# Fitting a nanobody to the ribonuclease VapC

How does a binder cover a surface that is both greasy and charged? This site on the ribonuclease VapC, from a Vulcanimicrobiota bacterium, is mostly helical, with isoleucine, methionine and alanine lying among acidic residues and arginines. Burying the nonpolar groups is favorable, but stripping water from their charged neighbors is costly unless the binder supplies polar partners.

The target sequence: MIALDTNVIIDIEEGSPDSAERAMRAIERVGERAGIVICGIVYAELYARPQHDANHLDDALRTARIAVDLQLTAEIWREAGHAYAAYARRRRAAGGDSPRRILADFVIGAHARAVGSLVTRDAAFYRRAFPELRVIAVDELDEAPDRA

The starting nanobody: QVQLQESGGGLVQAGGSLRLSCAASGNIDYIFFMGWYRQAPGKERELVASISYGGSTNYADSVKGRFTISRDNAKNTVYLQMNSLKPEDTAVYYCAALVMQASPRNPGTRKLSLYWGQGTQVTVSS

Co-folded model of the target and the binder:
Amino acid sequence: MIALDTNVIIDIEEGSPDSAERAMRAIERVGERAGIVICGIVYAELYARPQHDANHLDDALRTARIAVDLQLTAEIWREAGHAYAAYARRRRAAGGDSPRRILADFVIGAHARAVGSLVTRDAAFYRRAFPELRVIAVDELDEAPDRA
Amino acid sequence: QVQLQESGGGLVQAGGSLRLSCAASGNIDYIFFMGWYRQAPGKERELVASISYGGSTNYADSVKGRFTISRDNAKNTVYLQMNSLKPEDTAVYYCAALVMQASPRNPGTRKLSLYWGQGTQVTVSS
């Protein structure tokens, strides 16, 4: 399974036509072999956007073959808390000047760790917070050879 | 301003075949996904089949091996070939299209919108 971060879906909706088409093709190619999922945090963030009519978002995700995984095991919650605590320690040691991350980001990462991989625009953060997570940056999706 | 025109529904005996068509028209840059949903009386609407811009297909387990989805990107048209029909396939069938609509006057503004047809009745008699 490949989890999508919210910013990937936003890029498809708000990006240039070329950028959106490349991202969607890459996700479709990966999704055929691995399946595509979003966690409950990403789902809620999409529902909060004004361009997502509540009656249409579920059908749009289903039509695009993006599954919604609302289940968070105790292990996912514990891993999110552990990663958040480690981040908080690193941020305090660095003086606390960087923008603060919220727990929701660590739940996204912990869920992605449990299901396999994460696609995100924020690859540097997730690689640091979750060193064992396979993180795919949006730009890296285009680099695979495709002989159709 | 996108319209979906469905055709091909009707009454058929069990074991028979029907071919549904859905043509999309209007303000379309391109269509990411097209698909067919169905809703039987008293049941939730369900995805029957979908097809991506690149031609990747997905089917509900209940129709796999009997139904085939295809699309013609030049005509913005999706087809559902329904073979070996069963009474349980009786439903209103809805076309859906996930459409990118570009605005050249406002380059930072794009919309990815889901559009629906009005539905076509499929009735499979015993």
């Amino acid at each position: 399974m490949i989890a999508l971060d919210t910013n990937v879906i936003i890029d498809i909706e708000e990006g240039s036509p070329d950028s959106a088409e490349r991202a969607m093709r890459a996700i479709e190619r990966v999704g055929e072999r691995a399946g595509i999922v979003i966690c409950g945090i990403v789902y809620a963030e999409l529902y909060a956007r004004p361009q997502h009519d509540a009656n249409h978002l579920d059908d749009a995700l289903r039509t695009a073959r993006i599954a919604v995984d609302l289940q968070l095991t105790a292990e996912i919650w514990r891993e999110a808390g552990h990663a958040y605590a480690a981040y908080a320690r690193r941020r305090r040691a660095a003086g606390g000047d960087s923008p603060r991350r919220i727990l929701a980001d660590f739940v996204i990462g912990a869920h992605a760790r449990a299901v396999g991989s994460l696609v995100t625009r924020d690859a540097a953060f997730y690689r640091r917070a979750f060193p064992e997570l396979r993180v795919i940056a949006v730009d890296e999706l285009d680099e695979a050879p495709d002989r159709a | 301003q996108v319209q979906l025109q469905e055709s091909g529904g009707g009454l058929v005996q069990a074991g028979g075949s029907l071919r549904l068509s859905c043509a999309a028209s209007g303000n379309i840059d391109y269509i990411f996904f097209m698909g067919w949903y169905r809703q039987a009386p008293g049941k939730e609407r369900e995805l029957v089949a979908s097809i991506s811009y690149g031609g990747s297909t997905n089917y509900a387990d209940s129709v796999k091996g009997r139904f085939t989805i295809s699309r013609d990107n030049a005509k913005n048209t999706v087809y559902l070939q329904m073979n070996s029909l069963k009474p349980e396939d009786t439903a209103v069938y809805y076309c859906a299209a996930l459409v990118m609509q570009a605005s050249p006057r406002n380059p930072g503004t794009r919309k990815l919108s889901l559009y629906w047809g009005q539905g076509t009745q499929v009735t499979v008699s015993s």

All structures and outcomes here come from computation, not measurement. Residues are numbered sequentially along each chain, not by an antibody scheme. Each candidate is built on the incumbent, the best design so far, and compared with it.

## S52K/S56K

Problem: What happens when two CDR2 serines become lysines?

Solution: S52K/S56K ranks far lower. In the starting design, Ser52 and Ser56 hydrogen-bond to the target's Glu28 and Glu32, respectively. Lysine looks like a natural partner for glutamate, yet the candidate cannot be placed on the target with confidence. The long chains may not fit where the short hydroxyls do.

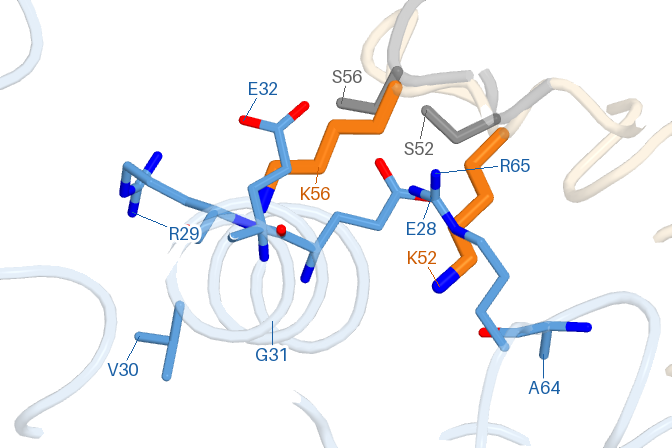
S52K/S56K laid onto the earlier pose near target Glu28, Glu32 and Arg65, with old side chains gray, new ones orange and target residues blue. The close-ups each come from a single predicted structure, whose polar contacts are dashed; a bond that most other predictions lack is treated as absent in the text.

## F33Y/N58K

Problem: Does a hydroxyl in CDR1 help, together with a lysine in CDR2?

Solution: F33Y/N58K is a predicted loss. Phe33 rests on the target's Thr63 and Ala64, and Asn58 lies against its Arg65. The candidate's pose is uncertain, though burying a hydroxyl or bringing two positive charges together could each be costly.

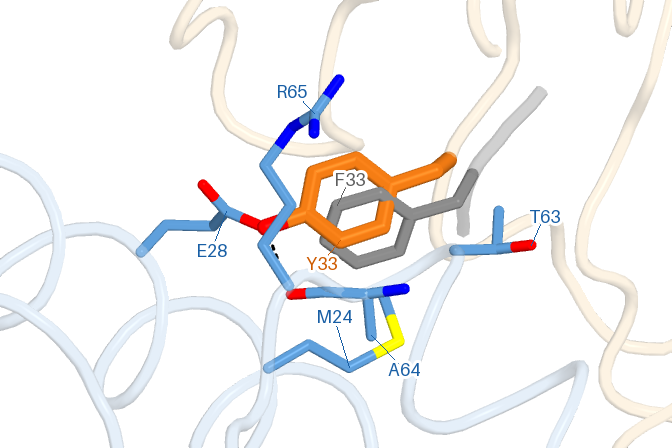
F33Y beside target Thr63, Ala64 and Arg65.

## Y30H/G54D

Problem: How do histidine in CDR1 and aspartate in CDR2 fare?

Solution: Y30H/G54D brings a large predicted loss. Tyr30 only grazes the target's Pro17, Ala20 and Glu21, as Gly54 does its Glu28. No reliable pose emerges. Aspartate might repel Glu28 or strain the loop, but its effect cannot be separated from the histidine's.

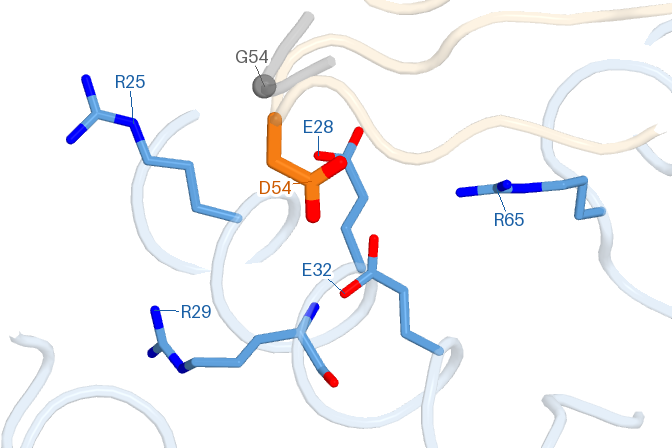
G54D laid onto the earlier pose near target Arg25, Glu28 and Arg29.

## K111R

Problem: Does it matter which positive residue sits at CDR3 position 111?

Solution: K111R ranks lower. Lys111 hardly reaches the target's Glu13, and the arginine version has no dependable pose, so the contacts leave this loss unexplained.

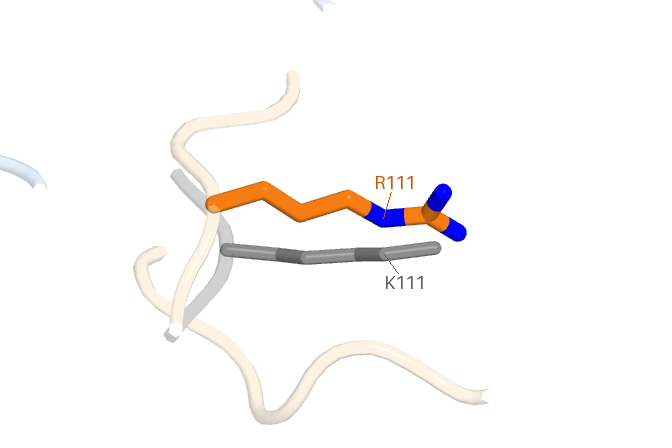
K111R, with no target residue close enough to draw.

## N58R/L98V

Problem: What about arginine in CDR2 with a shorter aliphatic residue in CDR3?

Solution: N58R/L98V is a predicted loss. Asn58 neighbors the target's Arg65, and Leu98 covers its Ala60. The new binding mode is unresolved, but arginine may be repelled by Arg65, and valine may fall short of Ala60.

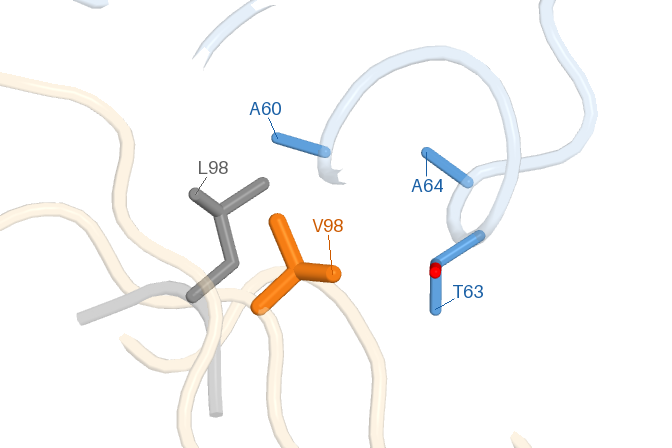
L98V near target Ala60, Thr63 and Ala64.

## F32W

Problem: Is a larger aromatic ring welcome at CDR1 position 32?

Solution: F32W ranks far higher and becomes the incumbent. Phe32 touches the target's Ile12 and Met24. Trp32 keeps both, extends to Ile27, Glu28 and Ala64, and hydrogen-bonds to Glu28. Binder Met100 also settles against Met24, while Leu112 stops packing against Glu13. Indole appears to suit this mixed surface, covering nonpolar groups with its rings while offering its NH to a carboxylate.

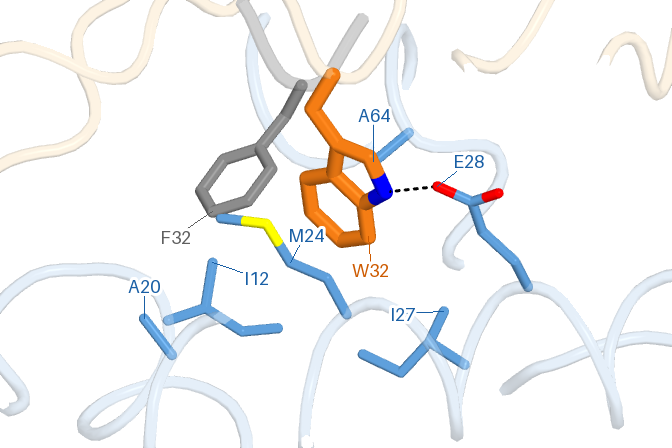
F32W among target Ile12, Met24, Ile27, Glu28 and Ala64.

## Y30I/K111R

Problem: How does isoleucine in CDR1 combine with arginine in CDR3?

Solution: Y30I/K111R ranks far lower. Ile30 sits on the target's Met24, as Tyr30 does in the incumbent, and residue 111 still only brushes Glu13. Binder Leu112 regains its packing on Glu13, and framework Arg45 loses a salt bridge to the target's Asp59. These modest shifts do not clearly explain so large a drop.

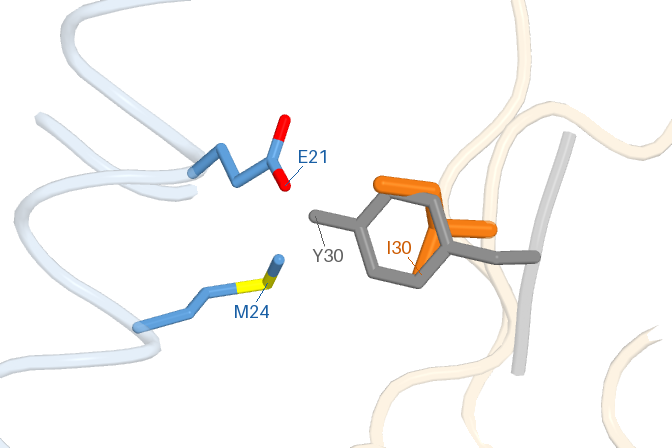
Y30I beside target Glu21 and Met24.

## W32F/L112A

Problem: What follows from smaller side chains in both CDR1 and CDR3?

Solution: W32F/L112A gives a large predicted loss. Of tryptophan's partners on the target, Phe32 retains only Met24, and the hydrogen bond to Glu28 disappears. Ala112 touches Ile12 but lacks Leu112's backbone bond to Glu13. The Arg45 salt bridge goes too. Given the F32W result, losing the indole probably accounts for much of this, though alanine may contribute.

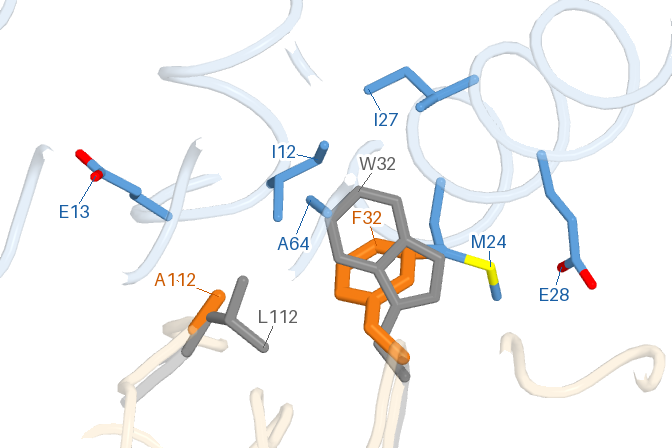
W32F/L112A with target Ile12, Glu13, Met24 and Glu28.

## S56Q/L112M

Problem: Do longer, flexible side chains suit CDR2 and CDR3?

Solution: S56Q/L112M ranks far below the incumbent. Ser56, which now hydrogen-bonds to the target's Arg65, gives way to a glutamine that bonds to Glu32 and touches Glu28. Met112 reaches Ala60 but loses the backbone bond to Glu13. Binder Tyr37 and Arg45 also release the target's Asp59, and Phe33 leaves Arg65. The new contacts apparently do not repay these scattered losses.

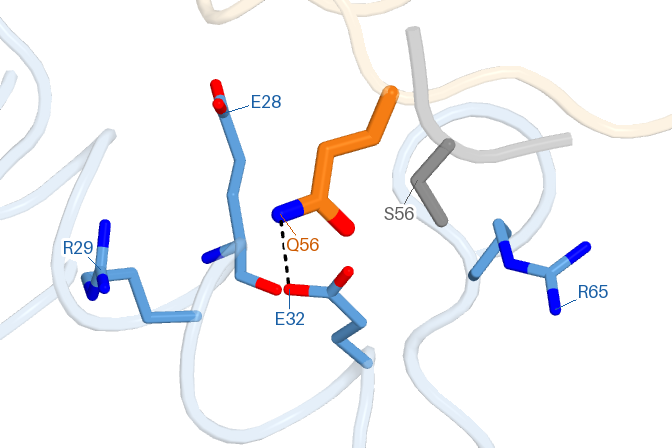
S56Q near target Glu28, Glu32 and Arg65.

## Y30L/S56E

Problem: What does leucine in CDR1 do alongside an acid in CDR2?

Solution: Y30L/S56E ranks about level, so the incumbent stays. Leu30 keeps the contact with the target's Met24. Glu56 turns serine's hydrogen bond with Arg65 into a salt bridge, but also lies against the like-charged Glu32. Binder Thr109 and Arg110 pick up the target's Gly15, while Arg45 loses Asp59. The gains and costs may simply cancel.

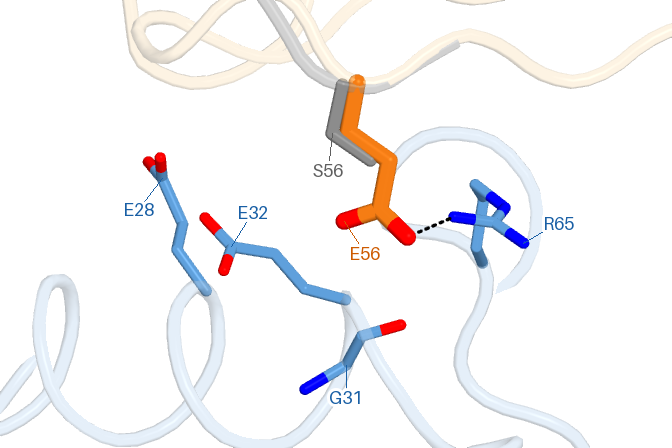
S56E with target Glu28, Glu32 and Arg65.

## Y30I/M100L

Problem: How do branched aliphatic residues fare in CDR1 and CDR3 together?

Solution: Y30I/M100L is a predicted gain and the new incumbent. Ile30 replaces tyrosine on the target's Met24, while residue 100 moves from Met24 to Ile12. Binder Arg110 gains a backbone-to-backbone bond with Glu13, which Leu112 now packs against. Leucine may seat CDR3 better, although neither mutation is tested alone.

The gain comes despite Trp32 leaving the target's Ala64, and Tyr37 and Arg45 losing their bonds to Asp59. That salt bridge therefore looks dispensable.

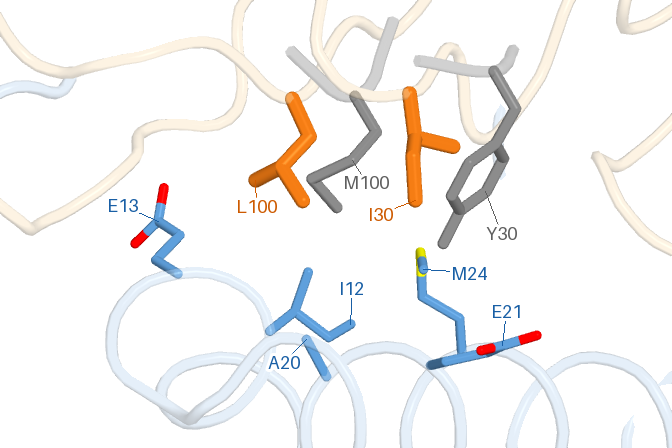
M100L and Y30I near target Ile12, Glu13 and Met24.

## Y53R/L112K

Problem: Does this acid-rich site reward extra positive charge in CDR2 and CDR3?

Solution: Y53R/L112K ranks far lower. Tyr53 scarcely meets the target's Glu28, whereas Arg53 forms a salt bridge with Glu21. But the pose shifts, and Lys112 abandons the target's Ile12 and Glu13 for its His52. The backbone bonds from binder Gly54 to Glu28 and from Arg110 to Glu13 vanish. Even with the Arg45 bridge restored, new ion pairs seem a poor exchange for the previous fit.

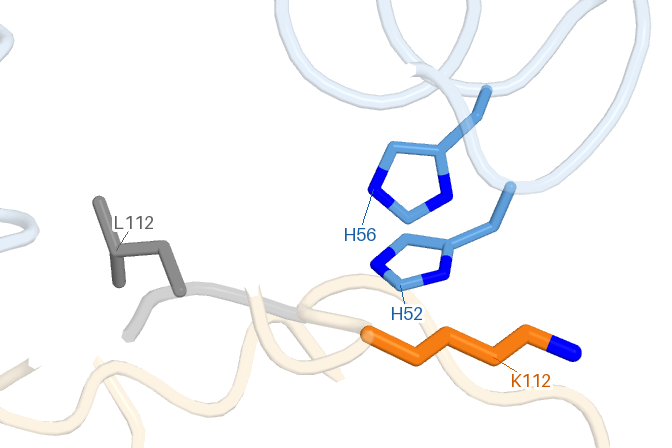
L112K near target His52 and His56, with the old binder laid onto the new pose.

## S52Y

Problem: Can CDR2 position 52 carry its hydroxyl on an aromatic ring?

Solution: S52Y produces a large predicted loss. Tyr52 still touches the target's Glu28, but its hydrogen bond goes to the backbone of Ala64 instead. Trp32 also loses its bond to Glu28, and Tyr37 its bond to Thr63. Binder Gly55 gains a backbone bond to Glu28, yet the ring's bulk seems to upset more than it adds.

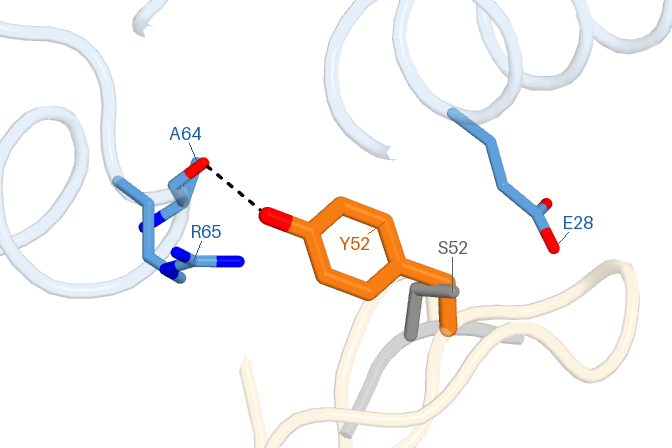
S52Y with target Glu28, Ala64 and Arg65.

## R105V/K111R

Problem: What if CDR3 loses an arginine at one position and gains one at another?

Solution: R105V/K111R ranks higher and takes over as the incumbent. Arg105 has no stable partner, but Val105 lies against the target's Pro50 and Gln51, plausibly a good spot for a compact nonpolar group. Arg111 packs against the target's Gln51 and His56, where lysine only skims Glu13 and Gln51. Binder Ser56 bonds to Glu32 again, and Leu98 gains Thr63 as Tyr37 and Leu114 lose contacts there.

Both earlier candidates containing K111R rank below their incumbents. Valine may drive this gain or create a setting that suits arginine, but the pair does not distinguish these possibilities.

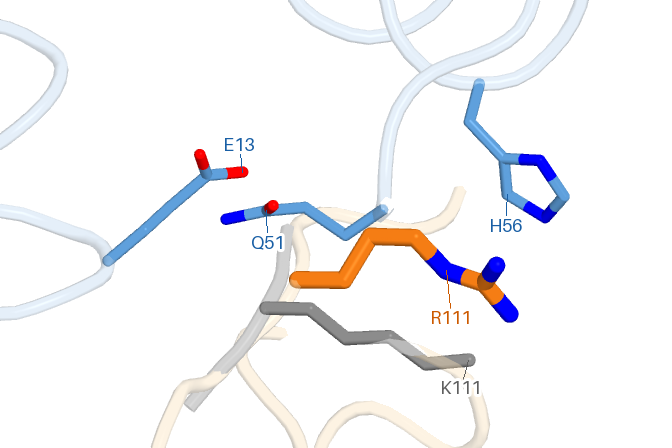
K111R near target Glu13, Gln51 and His56.

## S52N

Problem: Can a small amide stand in for serine at CDR2 position 52?

Solution: S52N ranks lower. Asn52 touches the target's Glu28 without serine's hydrogen bond. The backbone of binder Tyr53 bonds to Glu28 instead, and Asn106 stops packing against the target's Gln51. Taken with the lysine and tyrosine candidates, this suggests that serine's short reach suits the position.

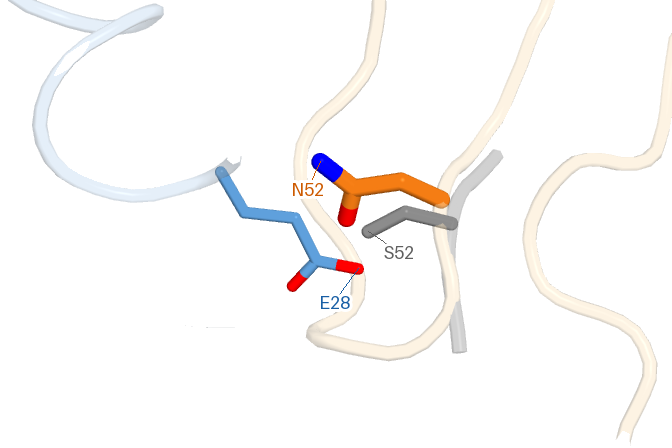
S52N beside target Glu28.

## T109V

Problem: What happens when a methyl replaces a hydroxyl at CDR3 position 109?

Solution: T109V is a large predicted loss. Both residues pack against the target's Glu14, but nearby binder Asn106 loses its hydrogen bond to Gln51. Threonine's hydroxyl may help shape the loop or be more comfortable beside a carboxylate. The contacts alone say little about the size of the drop.

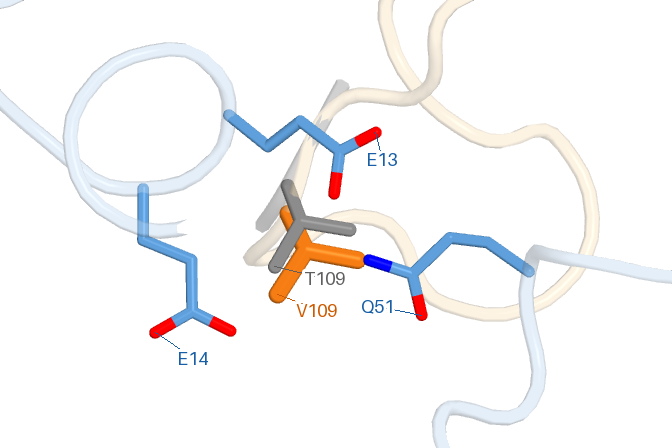
T109V near target Glu13, Glu14 and Gln51.

## The final design: Y30I/F32W/M100L/R105V/K111R

The best design overall carries these five mutations, ranks far higher than the start and has a confidently modelled interface.

Its sequence: QVQLQESGGGLVQAGGSLRLSCAASGNIDIIWFMGWYRQAPGKERELVASISYGGSTNYADSVKGRFTISRDNAKNTVYLQMNSLKPEDTAVYYCAALVLQASPVNPGTRRLSLYWGQGTQVTVSS

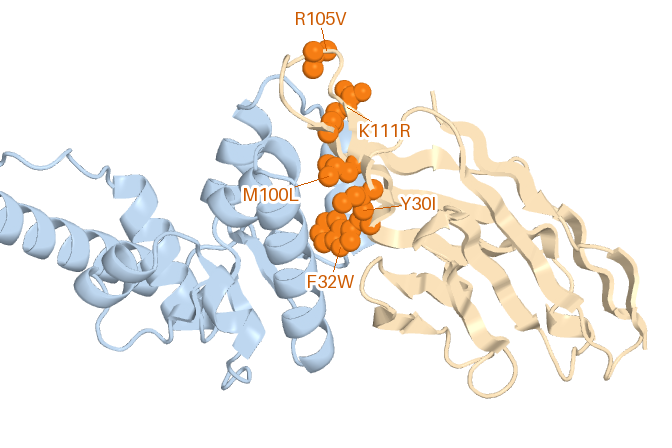
The final complex, with the target pale blue, the binder pale orange and side chains that differ from the start as orange spheres.

## What this target wants from a binder

Above all, the predictions favor tryptophan at binder position 32, covering the target's Ile12, Met24, Ile27 and Ala64 while hydrogen-bonding to Glu28. Nonpolar binder residues surround it: Ile30 on Met24, Phe33 on Thr63 and Ala64, Leu98 on Ala60 and Thr63, and Leu100 and Leu112 on Ile12.

In CDR2 they favor small, neutral partners for the target's charges: Ser52 and the Gly54 backbone for Glu28, Ser56 for Glu32, and Asn58 for Arg65. Position 56 has some latitude, since glutamate is tolerated there alongside Leu30.

In CDR3 they favor backbone bonds from Arg110 and Leu112 to the target's Glu13, and threonine at 109 beside its Glu14. Val105, Asn106 and Arg111 gather around the target's Gln51, with the arginine favored only in the candidate that also carries Val105.

The predictions argue against enlarging Ser52, shrinking Trp32, removing the Thr109 hydroxyl, or adding positive charge merely because the site is acidic. Every candidate that puts lysine or arginine into CDR2, or replaces Leu112, ranks lower, though each carries a second mutation that may share the blame.